The starting design is a 91-residue minibinder directed at 2,5-diamino-6-ribosylamino-4(3H)-pyrimidinone 5'-phosphate reductase from Rhizoctonia solani. Modelling finds no definite way for it to sit on the target. Every structure and outcome here is computed, and none is measured.

Target sequence: MSSASGPPEFLTSVISARDTAPRTIEQQKRARVTLTYAQSLDAKIAGAGGLPLTISCDESMVMTMRTMHQGILVGVQTVLNDDPQLNVRRLPPRDTPYPCPRPVILDSYLRTPPTCKLLQNFAAGNGLAPYIIYGMPLLDFGESKEIKRRKAVLEDAGAILITGFEQDGQIDLAGALRLLKHRGIHSVMVEGGQRVISSMLTGRHIDGSPLVDALIITVSPSLIGSDGVGVLQQGRKLPSLKHVQSEQFGTDTVIACRLAD

Starting design: MKIGYLDLYDSIEEAEKALREYLRNNEPADAVGLIVDLEESLYDEAARRLKRVVREEYGENAKVLVEAQPSLDDPGKIDIQVARVRKERRR

Predicted complex (target, then binder):
């Protein structure tokens, strides 16, 4: 395994090799997924009751990874909690601009604030219009008046709304990845919340393959303890992993894997 | 719950054929998704035809939702999505 000496070299050897692999016809119908998140040494991503931790991925690693994907996907709760920018910044200057990834928000009930930074950045010319994938309730036929109102407000703010399939308040991820591919997004980076991470790790495409094509975990040398929140929920069948590459960056270890049966 | 496949079709005719074949050959799904890239002026006809396929296969009272969104790749075109199909039995 070649040794990478920094984030660009590490990410190139993990992500570019994945992206050049041959794809079946079915695989070509969906976006590729890189799932990334930070955790403690005892595998926690949040404190008791979901309280934020000071653990985060290295900024250079995250910003570089964003330049390698056409979309960045988050759940709506992350937008509500963190109001993220999901842009690319603080990388070395170059002659051509870094690619600007498209924000993608999974938002079954259109709870995204029309005043969030993603929409403000779009309005200011500092980002692409966010895609919002929302759910058509399977038990209710048609859209309620409240959903229609929320659609109008978000569209006026510049969001591009995409109808996804919803179950139990969750957007079906396999379907979402096909919708994104149809919209010209061939690759997405998924940065978190616990529910999205768990669903990405356990979900399957129609051909039975894992949703995630590359898993990149930053491990901080810290301990949170049994009250912390892990990435997987009880009762879910766990994926098998195949190690791809590991490197130390500062005090953190970054581990790249592929998912297997 | 199972969601039918999502695919892209270049014509209403291809979309109708694919939808009918799916509905005939599979247990009723909670949703079936497909996308047709069409000129915007064809939306009303496409929606009527796709809804008719669902009603012919599932019954005249079947519930179906067809949505349109602007195509990002082709100005003046729309993407039509059949986002929900359901056979209903009501009193």
């Amino acid at each position: 395994m070649s040794s990478a000496s920094g984030p660009p070299e590490f990410l190139t050897s993990v992500i570019s090799a994945r992206d050049t692999a041959p794809r079946t016809i079915e695989q070509q119908k969906r976006a590729r997924v890189t799932l990334t998140y930070a955790q403690s040494l005892d595998a926690k991503i949040a404190g008791a009751g979901g309280l934020p931790l000071t653990i985060s991925c290295d900024e250079s690693m995250v910003m570089t990874m964003r330049t390698m994907h056409q979309g960045i996907l988050v759940g709506v709760q992350t937008v509500l909690n963190d109001d993220p920018q999901l842009n690319v910044r603080r990388l070395p200057p170059r002659d051509t601009p870094y690619p600007c990834p498209r924000p993608v928000i999974l938002d079954s009930y259109l709870r995204t604030p029309p005043t969030c930074k993603l929409l403000q950045n779009f309005a200011a010319g500092n980002g692409l219009a966010p895609y919002i994938i929302y759910g058509m309730p399977l038990l209710d036929f048609g859209e309620s008046k409240e959903i229609k109102r929320r659609k109008a407000v978000l569209e006026d703010a510049g969001a591009i709304l995409i109808t996804g399939f919803e179950q139990d308040g969750q957007i079906d991820l396999a379907g979402a990845l096909r919708l994104l591919k149809h919209r010209g997004i061939h690759s997405v980076m998924v940065e978190g919340g616990q529910r999205v991470i768990s669903s990405m790790l356990t979900g399957r495409h129609i051909d039975g393959s894992p949703l995630v094509d590359a898993l990149i975990i930053t491990v901080s040398p810290s301990l949170i303890g049994s009250d912390g929140v892990g990435v997987l929920q009880q009762g879910r069948k766990l994926p098998s992993l195949k190690h791809v590459q590991s490197e130390q960056f500062g005090t953190d270890t970054v581990i790249a894997c592929r998912l297997a049966d | 719950m199972k969601i039918g496949y999502l695919d892209l079709y270049d014509s209403i005719e291809e979309a109708e054929k694919a939808l009918r074949e799916y509905l005939r050959n599979n247990e009723p799904a909670d949703a079936v998704g497909l996308i047709v890239d069409l000129e915007e002026s064809l939306y009303d006809e496409a929606a009527r035809r796709l809804k008719r396929v669902v009603r012919e296969e599932y019954g005249e009272n079947a519930k179906v939702l067809v949505e349109a969104q602007p195509s990002l790749d082709d100005p003046g075109k729309i993407d039509i999505q059949v986002a929900r199909v359901r056979k209903e039995r009501r009193r």

Each step makes replacements in the incumbent, the best binder so far, and is compared with it.

## Step 1: positions 1 and 3

Consider p.Met1Gln with p.Ile3Lys, a pairing predicted to worsen binding. Both exchange a hydrophobic side chain for a polar one, in the opening loop and first strand respectively. Neither design docks reliably, so contacts cannot explain the difference.

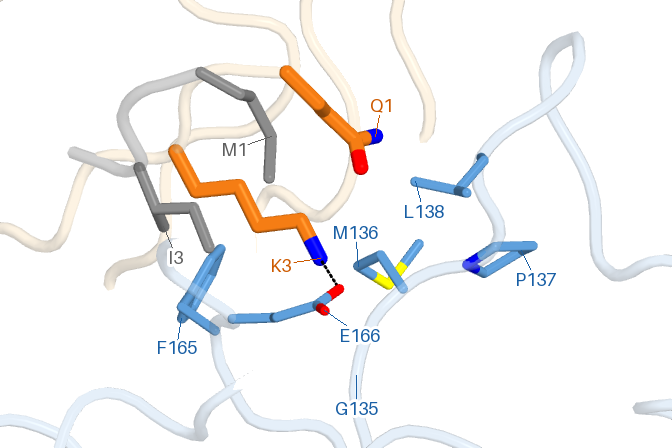
The replacements p.Met1Gln and p.Ile3Lys are superposed near target Leu138, Phe165 and Glu166, with old side chains gray, new ones orange and target residues blue. In every panel, a dashed line is a polar contact in that particular model; some don't hold up in repeat predictions, and the text doesn't count them.

## Step 2: positions 72 and 86

It seems that p.Leu72Lys and p.Arg86Gln, placed in the incumbent, are unfavorable to predicted binding. One loop position gains a positive charge and another loses one. The binder's placement stays uncertain, leaving the cause unknown.

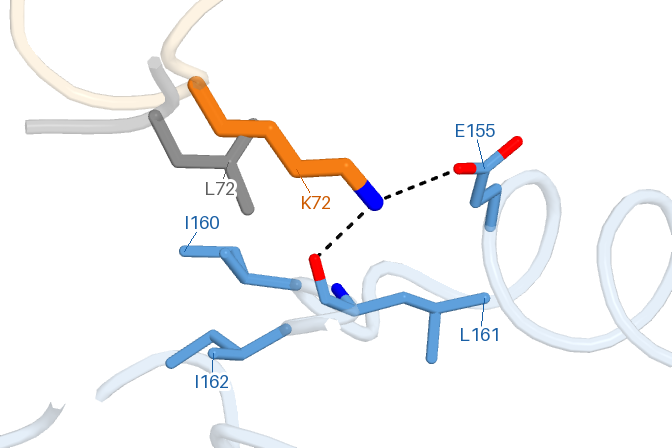
An overlay shows p.Leu72Lys with target Glu155, Ile160 and Ile162.

## Step 3: positions 65 and 79

In simulations of the complex, the p.Leu65Thr and p.Asp79Glu variant is predicted to bind less favorably than the incumbent. The third strand gets a smaller, more polar side chain and the fourth a longer acid, with no trustworthy contacts to interpret.

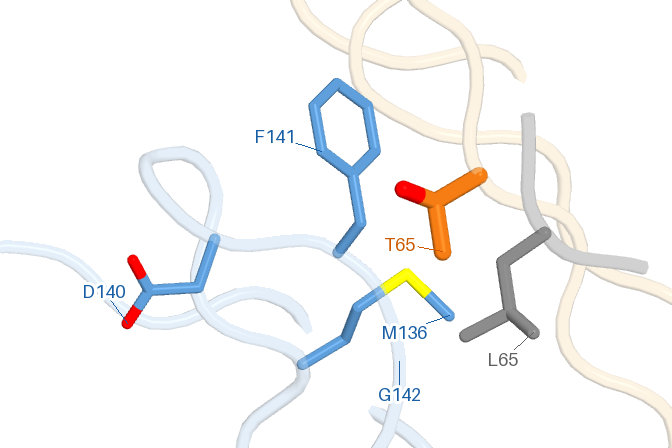
Here p.Leu65Thr appears with target Met136, Phe141 and Gly142.

## Step 4: positions 72 and 81

Take p.Leu72Phe with p.Gln81Arg, which is expected to weaken binding. An aromatic ring in the loop and a positive charge on the fourth strand still leave the binder without a clear resting place.

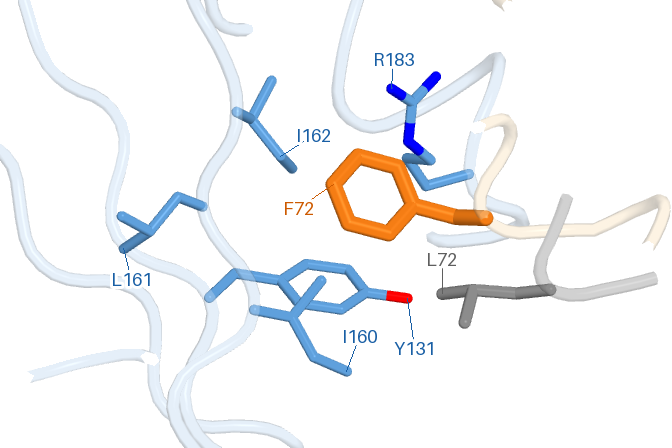
This view shows p.Leu72Phe with target Tyr131, Ile162 and Arg183.

## Step 5: positions 33 and 72

Introducing p.Gly33Arg and p.Leu72Tyr appears unfavorable to computed binding. A long, charged side chain joins the second strand and a polar aromatic enters the loop. Docking remains unresolved, and the starting design is still the incumbent.

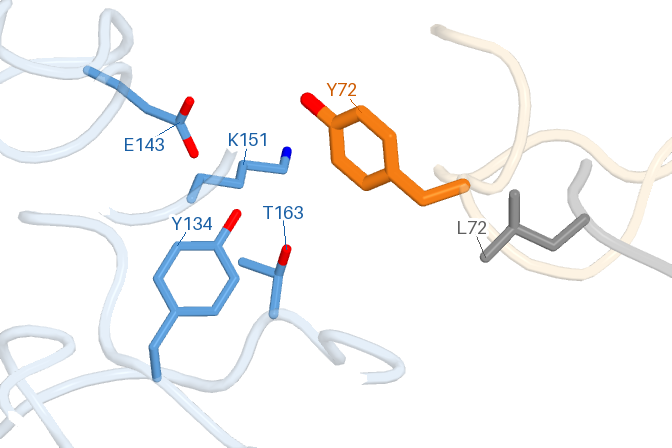
An overlay shows p.Leu72Tyr with target Tyr134, Glu143 and Thr163.

## Step 6: positions 37 and 74

When simulated, the p.Asp37Ile and p.Asp74Asn variant is expected to bind far more favorably than the incumbent. A well-defined complex emerges, in which Ile37 on the binder's second strand rests against the target's helical His182. Asn74, in a binder loop, makes no lasting contact.

Isoleucine suits a strand and can cover a histidine ring without the cost of stripping water from a carboxylate. That is a plausible explanation, but each replacement removes a negative charge and their contributions cannot be separated. Both are carried forward.

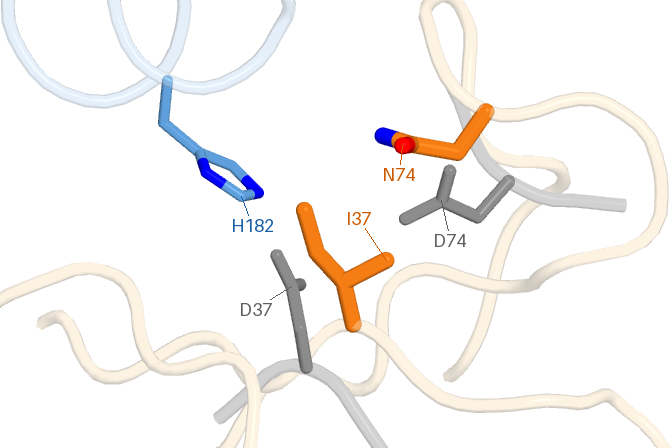
The replacements p.Asp37Ile and p.Asp74Asn are drawn with target His182.

## Step 7: positions 36 and 83

Consider p.Val36Pro with p.Ala83Gly, which is predicted to worsen binding greatly. In the incumbent, Val36 has no consistent target partner, while Ala83 on the fourth strand lies against target Thr163. The variant has no dependable placement.

Proline lacks the backbone NH used in strand pairing, so it may distort the second strand beside Ile37. Glycine also removes a packing methyl group, and this step alone cannot apportion the loss.

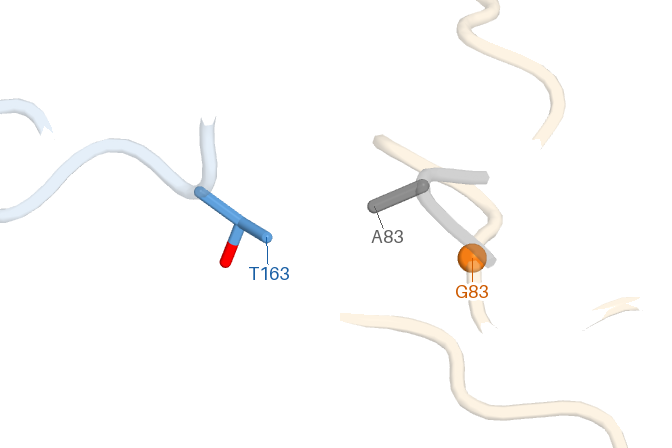
An overlay shows p.Ala83Gly with target Thr163.

## Step 8: positions 62 and 83

It seems that p.Ala62Val and p.Ala83Gly are highly favorable to modelled binding. Loop position 62 has no regular target contact before or after. Position 83 gives up its packing against target Thr163 and now only grazes Leu138 and Phe165.

The binder shifts as a whole. Its Tyr5 gains a hydrogen bond to the backbone of target Gly175, its Ile35 settles against Gly164, and its Asp7 approaches the like-charged Glu26. Meanwhile binder Met1 leaves target Glu166, Leu8 leaves His182, and Leu6 loses a backbone hydrogen bond to Arg178.

Removing the methyl group may let the sheet reseat, while valine may act within the binder's fold. Since glycine is accommodated here, proline becomes the likelier problem in step 7. Both replacements join the incumbent.

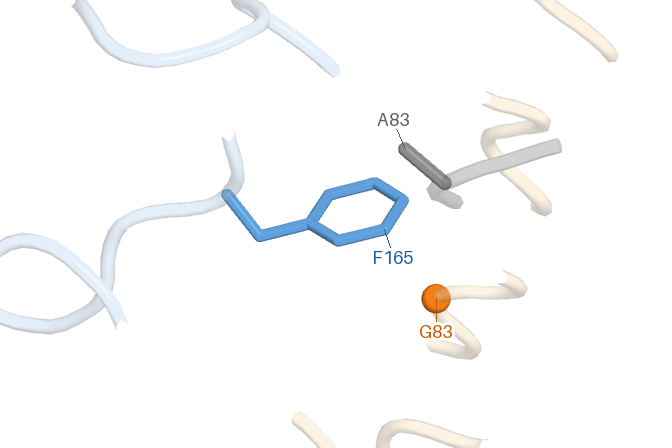
An overlay shows p.Ala83Gly with target Phe165.

## Step 9: positions 32 and 67

In simulation, the p.Val32Gly and p.Glu67Arg variant is predicted to bind far less favorably than the incumbent, and its docking becomes uncertain. Val32 on the binder's second strand only brushes target Leu138. Glu67 on the third lies against target Thr163, close to the like-charged Glu143.

Arginine might seem a natural way to relieve that repulsion, but no benefit shows. Its bulk may fit poorly, or glycine may loosen the second strand.

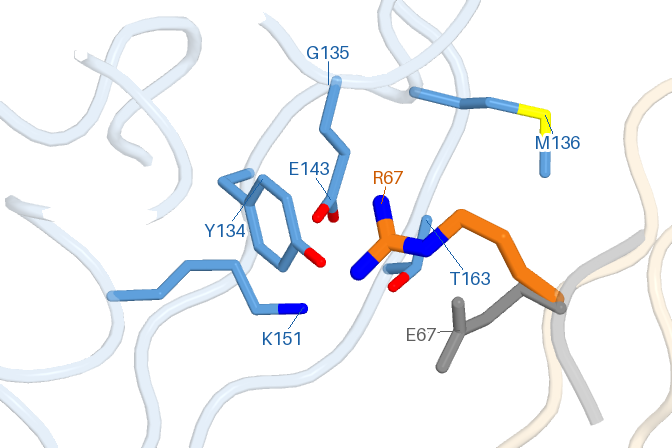
An overlay shows p.Glu67Arg with target Glu143, Lys151 and Thr163.

## Step 10: positions 3 and 67

Take p.Ile3Tyr with p.Glu67Arg, a combination expected to weaken binding sharply. The incumbent's Ile3 nestles against target Phe165 and Asp172, where tyrosine may be too large. The defined complex again disappears. Arg67 is common to this step and the previous one, which makes it suspect, although it is never tested alone.

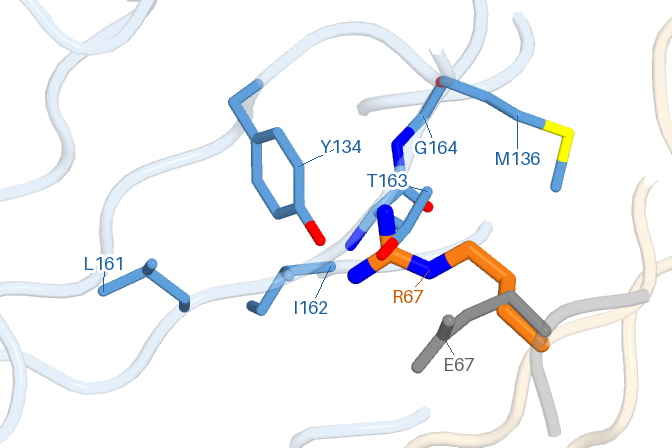
An overlay shows p.Glu67Arg with target Met136, Ile162 and Thr163.

## Step 11: positions 69 and 72

Together, p.Gln69His and p.Leu72Pro appear strongly unfavorable to predicted binding. Gln69 on the binder's third strand hydrogen-bonds to the backbone of target Thr163. Binder Leu72 leans on target Arg183 and forms a backbone-to-backbone hydrogen bond with His182.

The variant finds no reliable position. Histidine may not reproduce glutamine's reach, and proline both restricts the loop and removes a backbone donor, so either could be responsible.

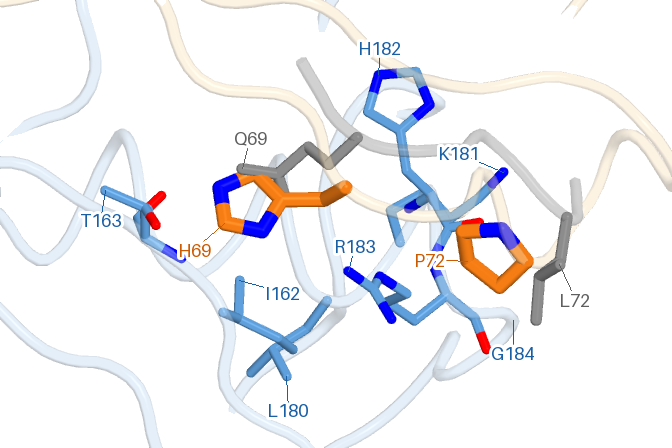
An overlay shows p.Gln69His and p.Leu72Pro with target Thr163, His182 and Arg183.

## Step 12: positions 1 and 65

In the modelled complex, the p.Met1Tyr and p.Leu65Arg variant is expected to bind much less favorably than the incumbent, with no settled orientation. Binder Met1 lies on target Phe165 and hydrogen-bonds through its backbone to Gln167. Binder Leu65 fits against the target loop at Met136, Pro137, Leu138 and Gly142.

That largely nonpolar patch probably suits leucine better than charged arginine. A stiff tyrosine ring may also fit less readily than flexible methionine.

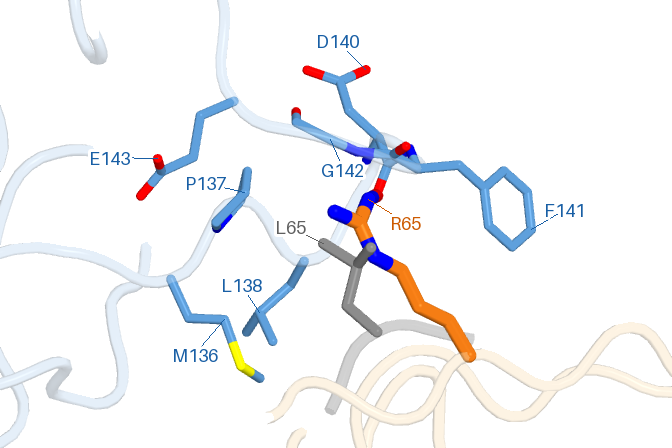
Here p.Leu65Arg appears with target Met136, Pro137, Leu138 and Gly142.

## Step 13: positions 3 and 63

Consider p.Ile3Glu with p.Lys63Arg, which is predicted to worsen binding severely. The variant no longer docks convincingly. Glutamate would put a negative charge where binder Ile3 meets target Phe165 and Asp172, inviting repulsion from the latter. Binder Lys63 rests on target Phe141, and arginine preserves its charge, so position 3 is the likelier cause, though unproven.

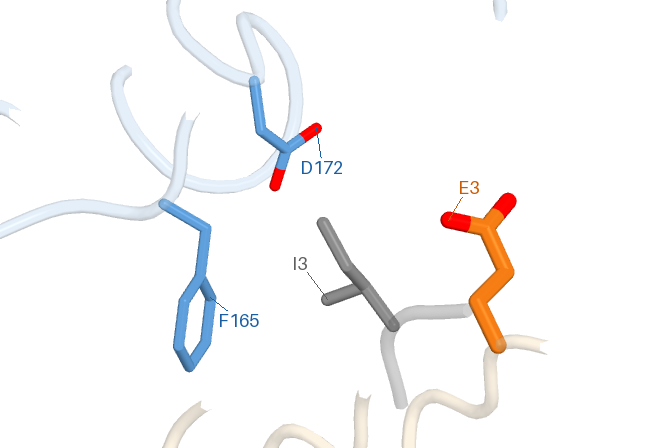
An overlay shows p.Ile3Glu with target Phe165 and Asp172.

## Step 14: positions 37 and 62

Restoring starting residues through p.Ile37Asp and p.Val62Ala seems very unfavorable to computed binding. Binder Ile37 packs against target Leu179 and His182, whereas aspartate holds no target contact. Position 62 stays off the interface.

The binder still docks, but shifts. Its Tyr5 trades target Ile206 for Phe165, Ile35 leaves Gly164, and Asp7 moves away from Glu26. Binder Met1 gains packing against target Gln167, and Leu6 recovers its backbone bond to Arg178. The result shows that Asn74 and Gly83 do not suffice for the full predicted gain. Lost hydrophobic packing at position 37 is a reasonable explanation, although Val62 may matter too.

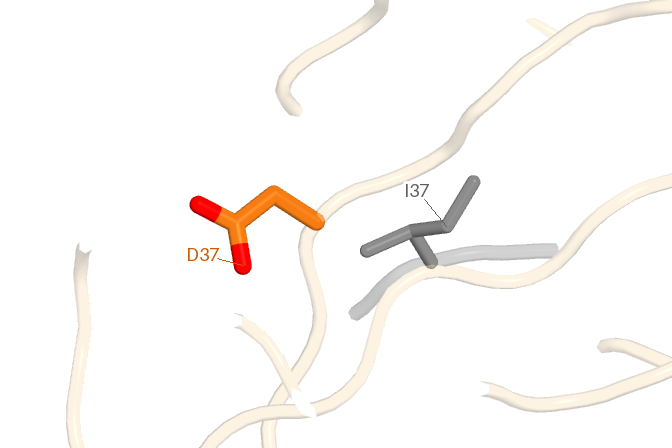
An overlay shows p.Ile37Asp, with no target residue close enough to be drawn.

## The final design and what the target wants

The best design is that of step 8, carrying p.Asp37Ile, p.Ala62Val, p.Asp74Asn and p.Ala83Gly. It has a confidently modelled interface and is predicted to bind far better than the start.

Final design: MKIGYLDLYDSIEEAEKALREYLRNNEPADAVGLIVILEESLYDEAARRLKRVVREEYGENVKVLVEAQPSLDNPGKIDIQVGRVRKERRR

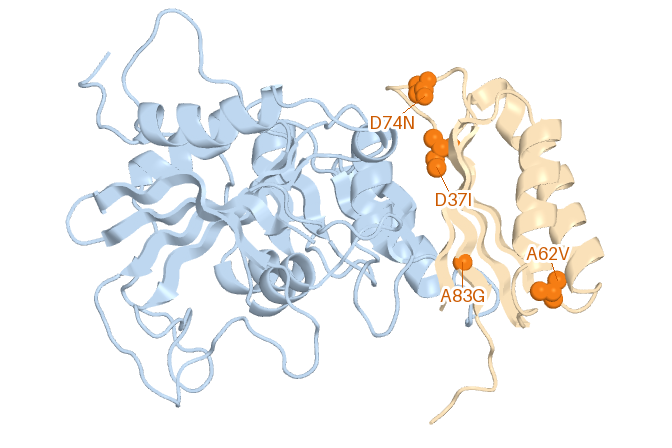
The whole final complex shows the target in pale blue and the binder in pale orange, with side chains that differ from the start as orange spheres.

The predictions favor a sheet that presents nonpolar side chains to the target's exposed hydrophobic patches. Binder Met1, Ile3 and Ile35 gather around target Phe165, Ile37 covers Leu179 and His182, and Leu65 and Val85 meet the loop around Leu138. Glycine at binder position 83, paired with valine at 62, accompanies the preferred seating.

Polar groups complete the modelled interface. Binder Tyr5 hydrogen-bonds to target Asp172, Tyr5 and Gln81 to the Gly175 backbone, and Gln69 to the Thr163 backbone. Target His182 is a hub, bonding with binder Ser71, Asp79 and the backbones of Leu72 and Asp73. Acids suit binder positions 7 and 73, where Asp7 forms salt bridges with target Lys29 and Arg178, and Asp73 with Lys181.

With the caution that every replacement comes in a pair, the predictions argue against charge at binder positions 3, 37 and 65, tyrosine at 1 or 3, arginine at 67, glycine at 32, histidine at 69, and proline at 36 or 72.